Design review of a nanobody against PqqD

The target is bacterial coenzyme PQQ synthesis protein D (PqqD), a small peptide chaperone in the production of the cofactor pyrroloquinoline quinone. The site of interest takes in several helices, a short strand and the adjoining loops.

Target sequence: MKNKTKTRKLSANYMDIVFIKNADIQWRVKENGIVEVDMVNKGFFNSIAQKFFHRPRVSHIALDKYGTTLWLALDGTATVNDVLEKMKEAFPEEQDKMLNRVVQFLTTLESWKFISR

Starting binder, a 125-residue nanobody: QVQLVESGGGSVQAGGSLRLSCAASGQTSSIFEMGWFRQAPGKEREGVAALLTQGFMSYYADSVKGRFTVSLDNAKNTVYLQMNSLKPEDTALYYCAAGEGRSGIGSSDSPYFYWGQGTQVTVSA

Structure prediction before any mutation:
């Protein structure tokens, strides 16, 4: 059965981008090792996660083990390629689709303004 | 065209557990987020828990963190809500919801919110 996963066309230099955590974003590593990020509601428009923010308030977003590993890899100097290699090293049994997952999550974090290039 | 069907609701004593299921059918390949909302009589609908279908993150209302767990079985296109340590204030009609998009939260893409008809959860003292 053919997988109809949308193929994202990447620029030749995307893998060299260094994403920076937005300094305005408060976050912490919880006792269980999972990252929690504070999202200040600015009037979300169109997703299920935005429905939790039907009023202005701070929401606490829990990253899973993949999100935590990726977030912590963003140290201000790591390229997208560096992040991808860290993810492959941390989750070797899942390497085949890791590029697409990393790119999609970085795109999501960028759209939320958690990170910038 | 996505259809969502909830199941697993019922009545339980405080301290008990329930597991809700939400099976998605139709053109599910475009679904980016799935989750659970609830509405108690006389109250506004509120988000309970949600996740990205690709993984990486989940969201929980403060009132349910540590007690509820949202999860996804991609092979079955089914999202679950495991509800433990239930309290009378958890009594509500629980709705499954799903959204489409090419990017995550905060995107300018128009979301598609599909909703189930709801399943009742009643927690007695």
């Amino acid at each position: 059965m053919k997988n109809k996963t949308k193929t994202r066309k990447l620029s030749a230099n995307y893998m060299d981008i260094v994403f920076i955590k937005n300094a305005d974003i408060q976050w912490r590593v919880k006792e269980n090792g999972i990252v929690e990020v504070d999202m200040v509601n600015k009037g979300f428009f169109n997703s299920i996660a935005q429905k939790f923010f039907h009023r202005p308030r701070v929401s606490h977003i829990a990253l899973d083990k993949y999100g935590t590993t990726l977030w912590l890899a963003l140290d201000g100097t790591a390229t997208v390629n560096d992040v991808l290699e860290k993810m492959k090293e941390a989750f070797p049994e899942e390497q085949d689709k890791m590029l697409n997952r990393v790119v999609q999550f970085l795109t999501t974090l960028e759209s939320w303004k958690f990170i910038s290039r | 065209q996505v259809q969502l069907v909830e199941s697993g609701g019922g009545s339980v004593q405080a301290g008990g557990s329930l597991r809700l299921s939400c099976a998605a059918s139709g053109q599910t390949s475009s679904i980016f987020e799935m989750g659970w909302f609830r509405q108690a009589p006389g109250k506004e609908r509120e988000g309970v828990a949600a996740l990205l279908t690709q993984g990486f993150m989940s969201y929980y209302a403060d009132s349910v963190k540590g007690r509820f767990t949202v999860s996804l079985d991609n092979a079955k296109n089914t999202v679950y809500l495991q509800m433990n340590s239930l309290k009378p204030e958890d009594t509500a009609l629980y709705y499954c919801a799903a959204g489409e998009g090419r990017s995550g939260i905060g995107s300018s893409d128009s979301p598609y919110f599909y909703w189930g008809q709801g399943t009742q959860v009643t927690v007695s003292a």

On the target, the strand runs from S59 to L63 and leads into loop residue D64. The helical parts include I48 to F52, Y66, M87, and a stretch from M98 to W112. Numbering is sequential along each chain and follows no antibody scheme. All structures and binding effects here are computed, and none is measured. Each candidate is made from the working design, the best so far, and compared with it. At first this is the starting nanobody, which the model cannot place on the target with confidence.

The G55R variant is one to drop, as it is predicted to bind the target worse. It puts a long, positively charged side chain on a glycine position in the binder's CDR2. Neither version has a dependable pose, so no contact can be blamed.

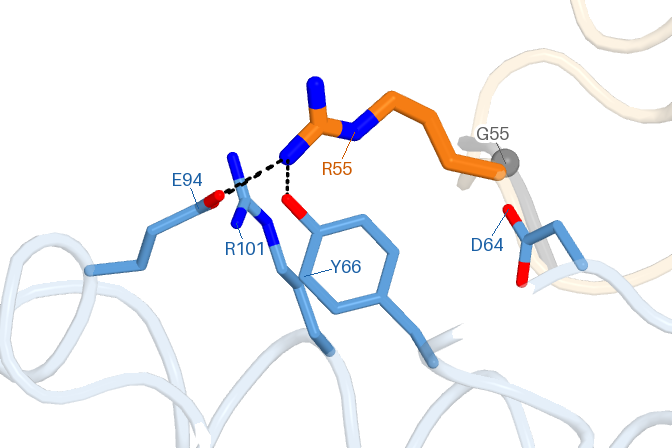
G55R near target D64, Y66, E94 and R101, with the old side chain gray, the new one orange and target residues blue, as in all the close-ups. These views use one predicted model apiece and draw its polar contacts as dashes; only those that persist from model to model count as bonds in the text.

When it comes to G35F+S110D, predicted binding gets worse. The binder gains an aromatic ring in CDR1 and a negative charge in CDR3, but its placement stays uncertain and the two effects cannot be separated. Neither mutation is kept.

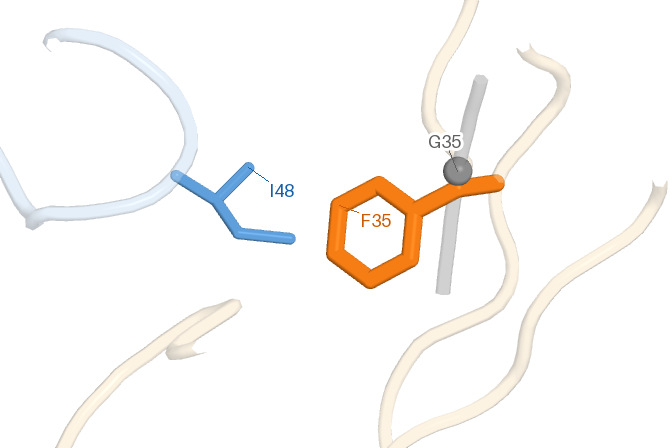
G35F with target I48.

In this model, Y59L appears to leave the binder worse at binding the target. Leucine removes a ring and a hydroxyl from CDR2, and there is still no reliable interface to explain the result. The binder retains Y59.

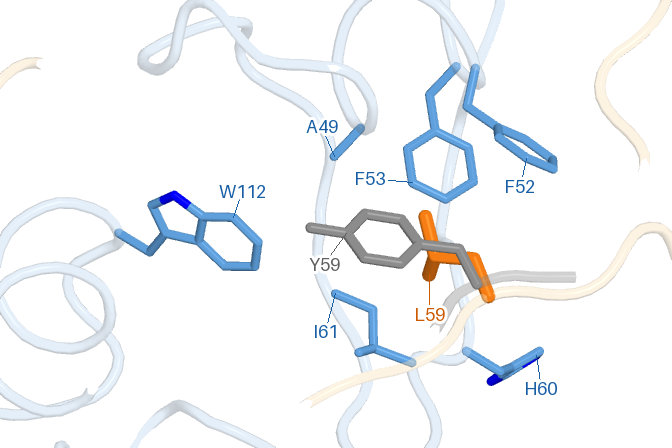
Y59L among target F52, F53, I61 and W112.

Next is F56V+Y59K, and predicted affinity worsens. Two CDR2 aromatics give way to a small branched side chain and a charged one. Less hydrophobic surface could be the cost, but with the complex unresolved that is a guess. The starting sequence stays.

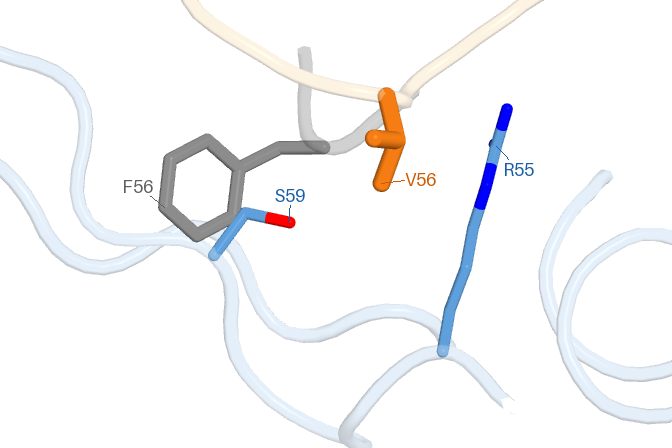
F56V near target R55 and S59, with the old binder laid onto the new pose.

Modelling A50W+M57N suggests poorer binding. The pair adds bulk at one CDR2 position and swaps a flexible hydrophobe for a polar amide at another. The binder again finds no convincing placement, which leaves the cause open, and both mutations are discarded.

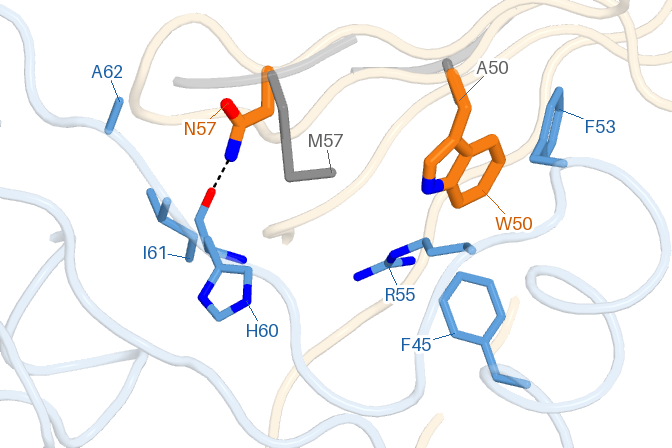
A50W+M57N near target F45, F53, H60 and I61, with the old binder laid onto the new pose.

With F56W, the binder's predicted affinity rises, and this becomes the working design. Where the phenylalanine version had no settled position, there is now a confident complex. Binder W56 in CDR2 packs against target D64, Y66, M87, M98, R101, V102 and F105, and its backbone hydrogen-bonds to the backbone of target D64. These residues form a largely hydrophobic pocket, and the larger indole ring probably fills it well enough to anchor the loop.

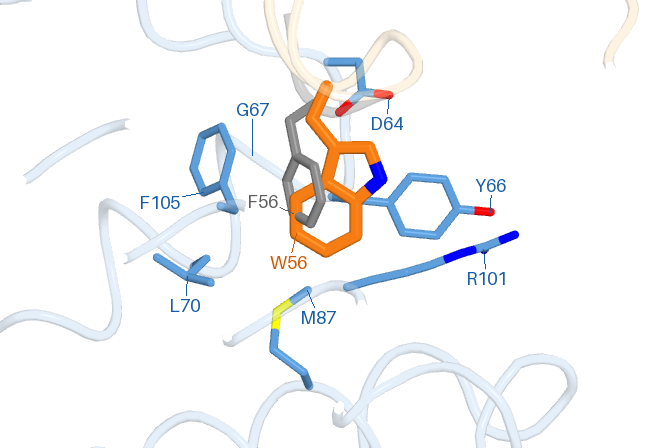
F56W among target D64, Y66, M87, R101 and F105.

The F32Y+Q54S variant is predicted to bind worse and is dropped. In the working design, binder F32 in CDR1 rests on target Q104 and T108, while binder Q54 in CDR2 touches and hydrogen-bonds to target Q104. After the change, the pose is no longer trustworthy. Serine may be too short to reach the helix, or the added tyrosine hydroxyl may fit poorly; the pair does not tell us which.

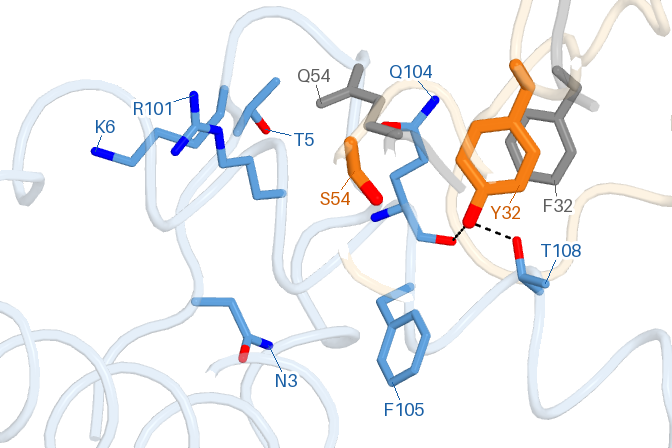
F32Y+Q54S near target R101, Q104, F105 and T108.

As for G104P, predicted binding gets better, and the proline is carried forward. Neither residue at this CDR3 position makes a steady target contact at this stage, but the pose shifts. Binder E33 gains a hydrogen bond to the backbone of target I48, binder F37 meets the same isoleucine, and binder F113 reaches target S47. Contacts from binder F32 to target Q104 and from binder Y59 to target S59 disappear. The benefit looks indirect: proline restricts the backbone and may steady CDR3 in a shape that suits the new placement.

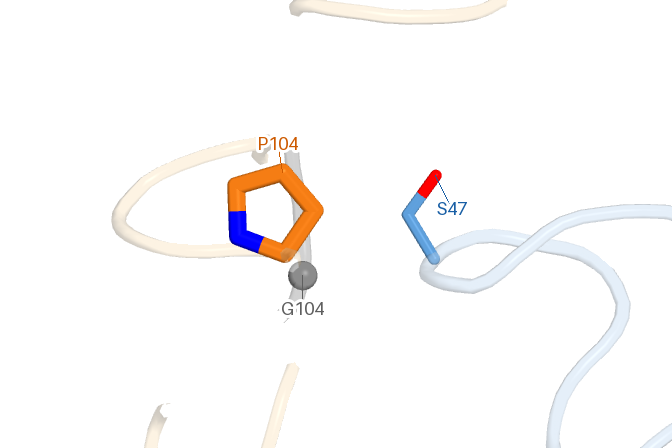
G104P with target S47, the old binder laid onto the new pose.

In this model, W56Y leaves the binder far worse at binding, so W56 stays. The tryptophan hydrogen-bonds through its backbone to target D64 and lies against target Y66, G67, M87, M98, R101, V102 and F105. With tyrosine, the model loses confidence in the whole pose. Together with the starting phenylalanine, this suggests that a single six-membered ring is too small for the pocket and that a hydroxyl does not compensate.

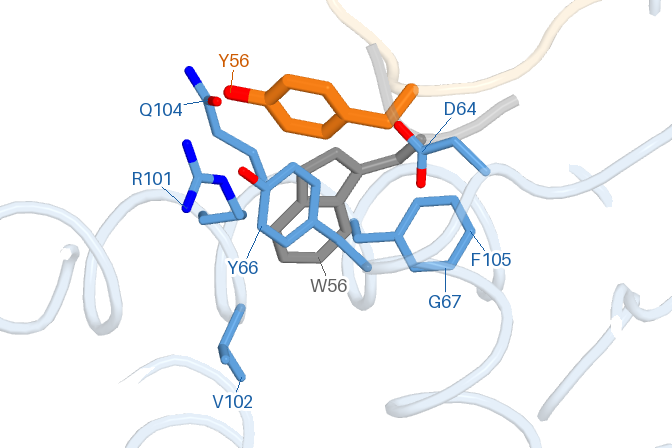
W56Y among target D64, Y66, R101, V102 and F105.

The next candidate is Q54F+Y59I, and predicted affinity improves. Both CDR2 mutations join the working design. Binder Q54 had a backbone hydrogen bond to target R101; F54 instead packs against target R101 and Q104, whose long side chains offer a ring some nonpolar surface. Binder Y59 touched target I61 and W112, whereas I59 sits against target F52, F53 and I61. Binder L52 also gains contact with target A49, and binder T53 with target F105. Better hydrophobic packing is a plausible reason, though neither mutation can take the credit alone. Leucine at binder position 59 did not help the unanchored starting design, so shape or context may matter too.

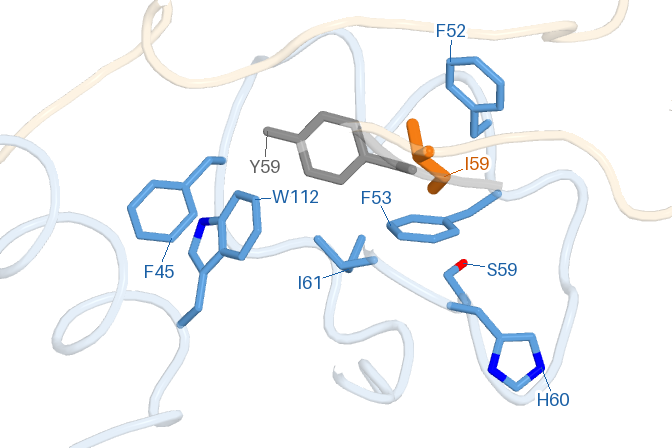
Y59I among target F52, F53, I61 and W112.

Modelling S58T+I59Q points to poorer binding, and the pair is set aside. Binder T58 preserves the backbone hydrogen bond that S58 makes with target A62 and adds another bond to that backbone. Binder Q59 hydrogen-bonds to target S59 and still touches target I61, but gives up target F52 and F53. The pose shifts, bringing binder M57 onto target T108 while separating binder E33 from target I48 and binder F37 from target K51. The extra hydrogen bonds apparently do not repay the lost contacts.

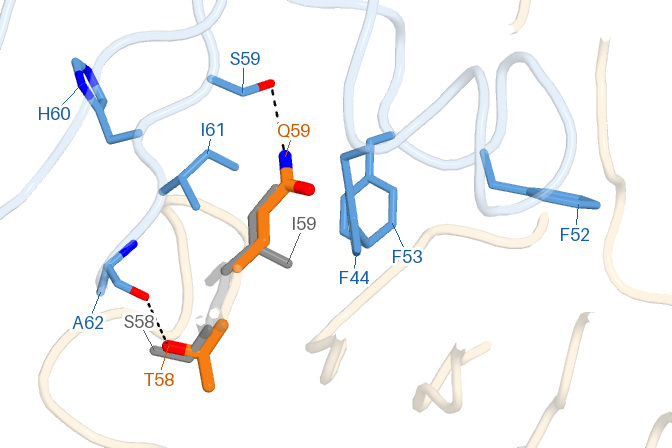
S58T+I59Q near target F52, F53, S59, I61 and A62.

With W56F+S58T, predicted affinity falls steeply, and the working design is unchanged. The pocket contacts of binder W56 and the backbone bonds to target D64 and A62 can no longer be assigned, because no credible pose remains. Threonine was compatible with a pose in the previous candidate, so removing tryptophan is the likelier cause, although it is not isolated here.

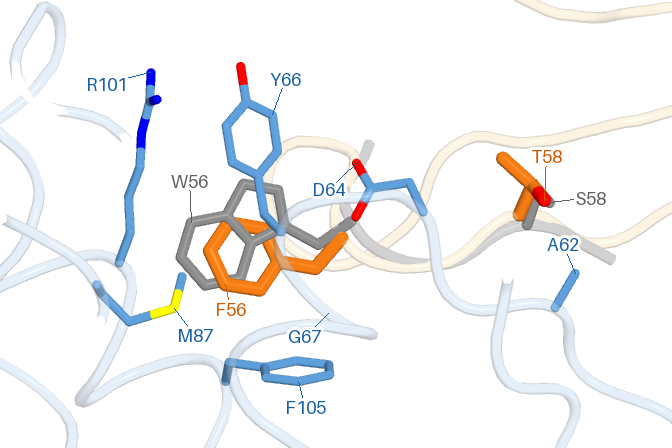
W56F+S58T near target A62, D64, Y66, M87 and F105.

The G101F+S103D variant is a keeper, predicted to bind the target better. Neither original CDR3 residue had a lasting target contact. Binder F101 now lies on target Q104 and T107, while binder D103 still has no steady partner. Elsewhere, binder E33 gains a hydrogen bond to target S47, binder M57 reaches target L109, and binder R102 meets target N46; binder I59 loses target I61. A ring covering more of the helix is the most visible explanation, but the aspartate could contribute by shaping the loop.

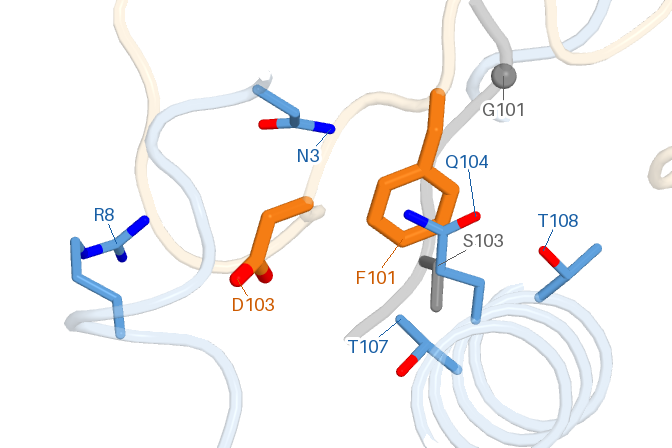
G101F+S103D near target Q104, T107 and T108, with the old binder laid onto the new pose.

When it comes to A50Y+S107E, predicted binding gets worse, and neither is adopted. Binder A50 in CDR2 sits against target F52, whereas the much larger tyrosine contacts target F53. Binder position 107 in CDR3 makes no consistent contact as serine or glutamate. The pose moves, and although binder I59 regains target I61, binder E33 loses its packing on target S47 and I48 and its hydrogen bond to the I48 backbone. The tyrosine may crowd a spot suited to a small residue, but an effect of the added charge cannot be excluded.

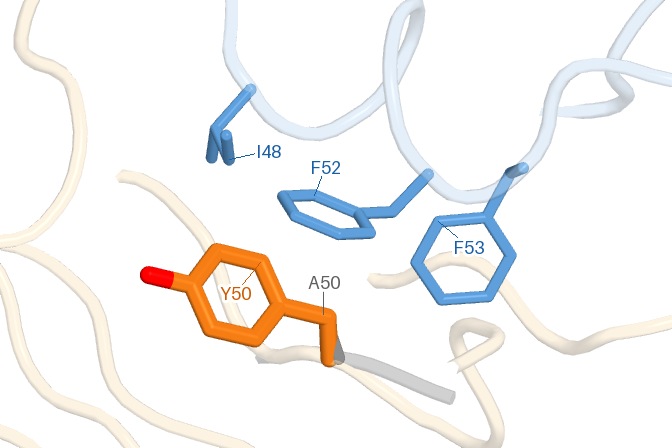
A50Y with target I48, F52 and F53.

In this model, A98N appears to leave the binder much worse at binding, so the alanine remains. Binder A98 in CDR3 only grazes target I48, and asparagine makes no stable contact. Yet the pose shifts: binder I59 picks up target I61, but binder E33 loses its hydrogen bond to target S47, binder M57 leaves target L109, and binder F101 leaves target T107. The direct contact is too slight to explain so large a loss. A larger polar group may disturb the base of the loop.

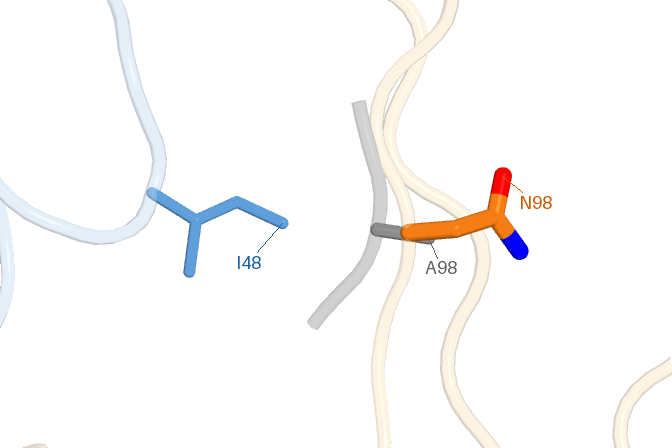
A98N with target I48.

Next comes F101Q+I105V, and predicted affinity worsens. Binder Q101 touches and hydrogen-bonds to target Q104 but lacks the phenylalanine's contact with target T107. Binder position 105, also in CDR3, has no steady contact either way. Binder T53 loses target T108 and binder M57 loses target L109, while binder I59 regains target I61. This fits a preference for a broad ring on the helix, though the valine may share the blame. Both mutations are dropped.

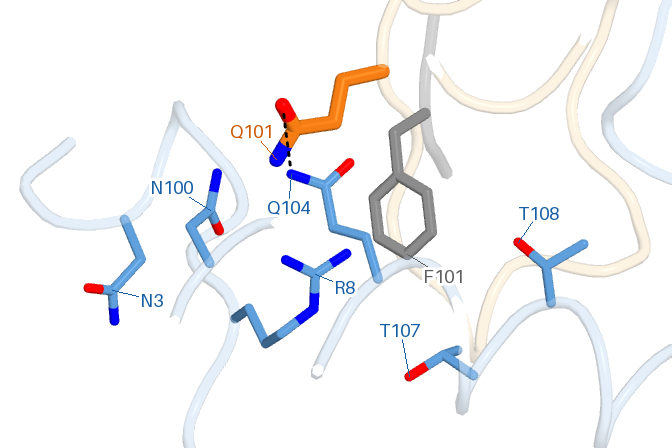
F101Q near target Q104, T107 and T108.

Modelling G55L suggests far poorer binding, and the glycine is retained. Binder G55 only brushes target D64, while leucine packs against target Q104 and T108 in a shifted pose. Binder I59 and K65 gain target I61 and H60 respectively, but binder T53 comes off target F105 and T108, and binder E33 loses its hydrogen bond to target S47. Since arginine also fared worse here, the loop may need glycine's small size or backbone freedom.

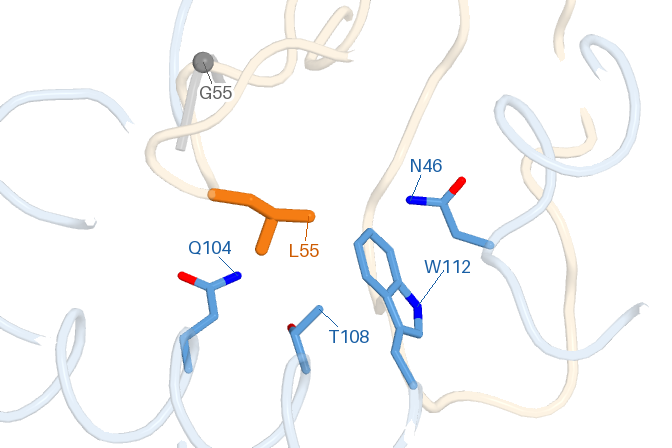
G55L near target Q104, T108 and W112, with the old binder laid onto the new pose.

With L52V+I105L, predicted affinity falls sharply, and the pair is rejected. Binder L52 in CDR2 packs on target A49, whereas V52 meets target T108 and W112 as the pose moves. Binder L105 just skims target L10, where isoleucine had no regular contact. Binder T53 trades target T108 for R101, and binder I59 gains target I61 and W112, but binder E33 loses its packing on target S47 and binder F54 leaves target Q104. The shorter valine may reseat CDR2 unfavorably, though it is not tested alone.

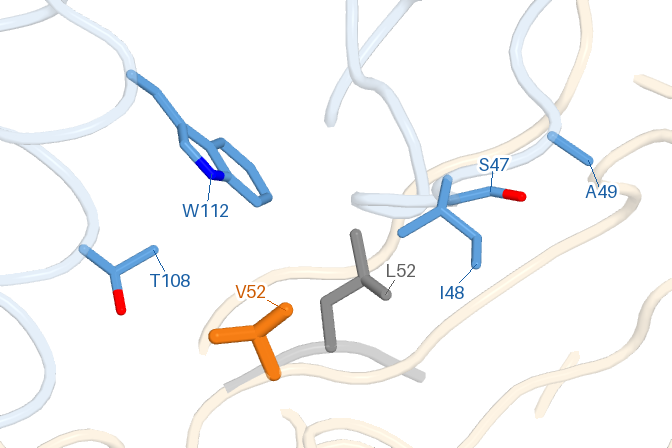
L52V near target A49, T108 and W112.

The best design overall carries Q54F+F56W+Y59I+G101F+S103D+G104P. It has a confident modelled interface and is predicted to bind far better than the start.

Final sequence: QVQLVESGGGSVQAGGSLRLSCAASGQTSSIFEMGWFRQAPGKEREGVAALLTFGWMSIYADSVKGRFTVSLDNAKNTVYLQMNSLKPEDTALYYCAAGEFRDPIGSSDSPYFYWGQGTQVTVSA

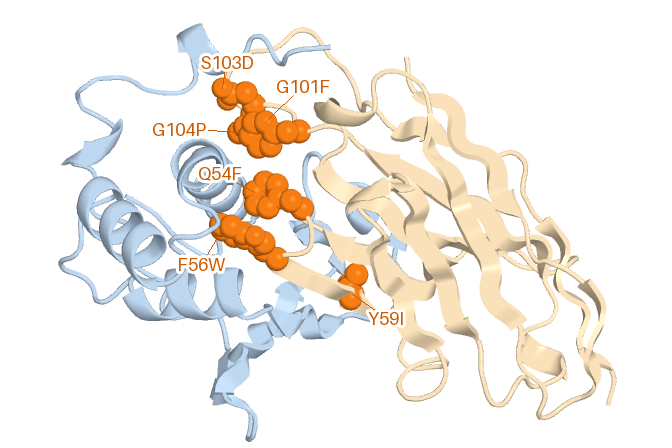
The whole final complex, with the target pale blue, the binder pale orange and the side chains that differ from the start as orange spheres.

Above all, the predictions favor tryptophan at binder position 56, in the pocket lined by target Y66, M87, M98, R101 and F105. The surrounding CDR2 carries much of the remaining interface. The backbones of binder W56 and S58 hydrogen-bond to those of target D64 and A62, and binder M57 lies against target I61, L63, F105, L109 and W112. Binder I59 supplies a branched hydrophobe, which in the final model contacts target F44, F53 and S59.

Along the target helix, the predictions favor aromatic rings at binder positions 54 and 101, covering target R101, Q104 and T107, though both arrived with a second mutation. Proline is preferred to glycine at binder position 104 and ends up touching target T107. At the other edge, binder E33 hydrogen-bonds to target S47 and the I48 backbone, while binder framework residue F37 packs on target I48, K51 and F52. Several weaker candidates disturb those E33 contacts.

The predictions argue against a smaller ring at binder position 56 and against enlarging binder G55 or A98. Less certainly, since the evidence comes from paired mutations, they disfavor bulk at binder position 50, shortening binder L52, and trading the packing of binder I59 or F101 for a polar side chain and a new hydrogen bond.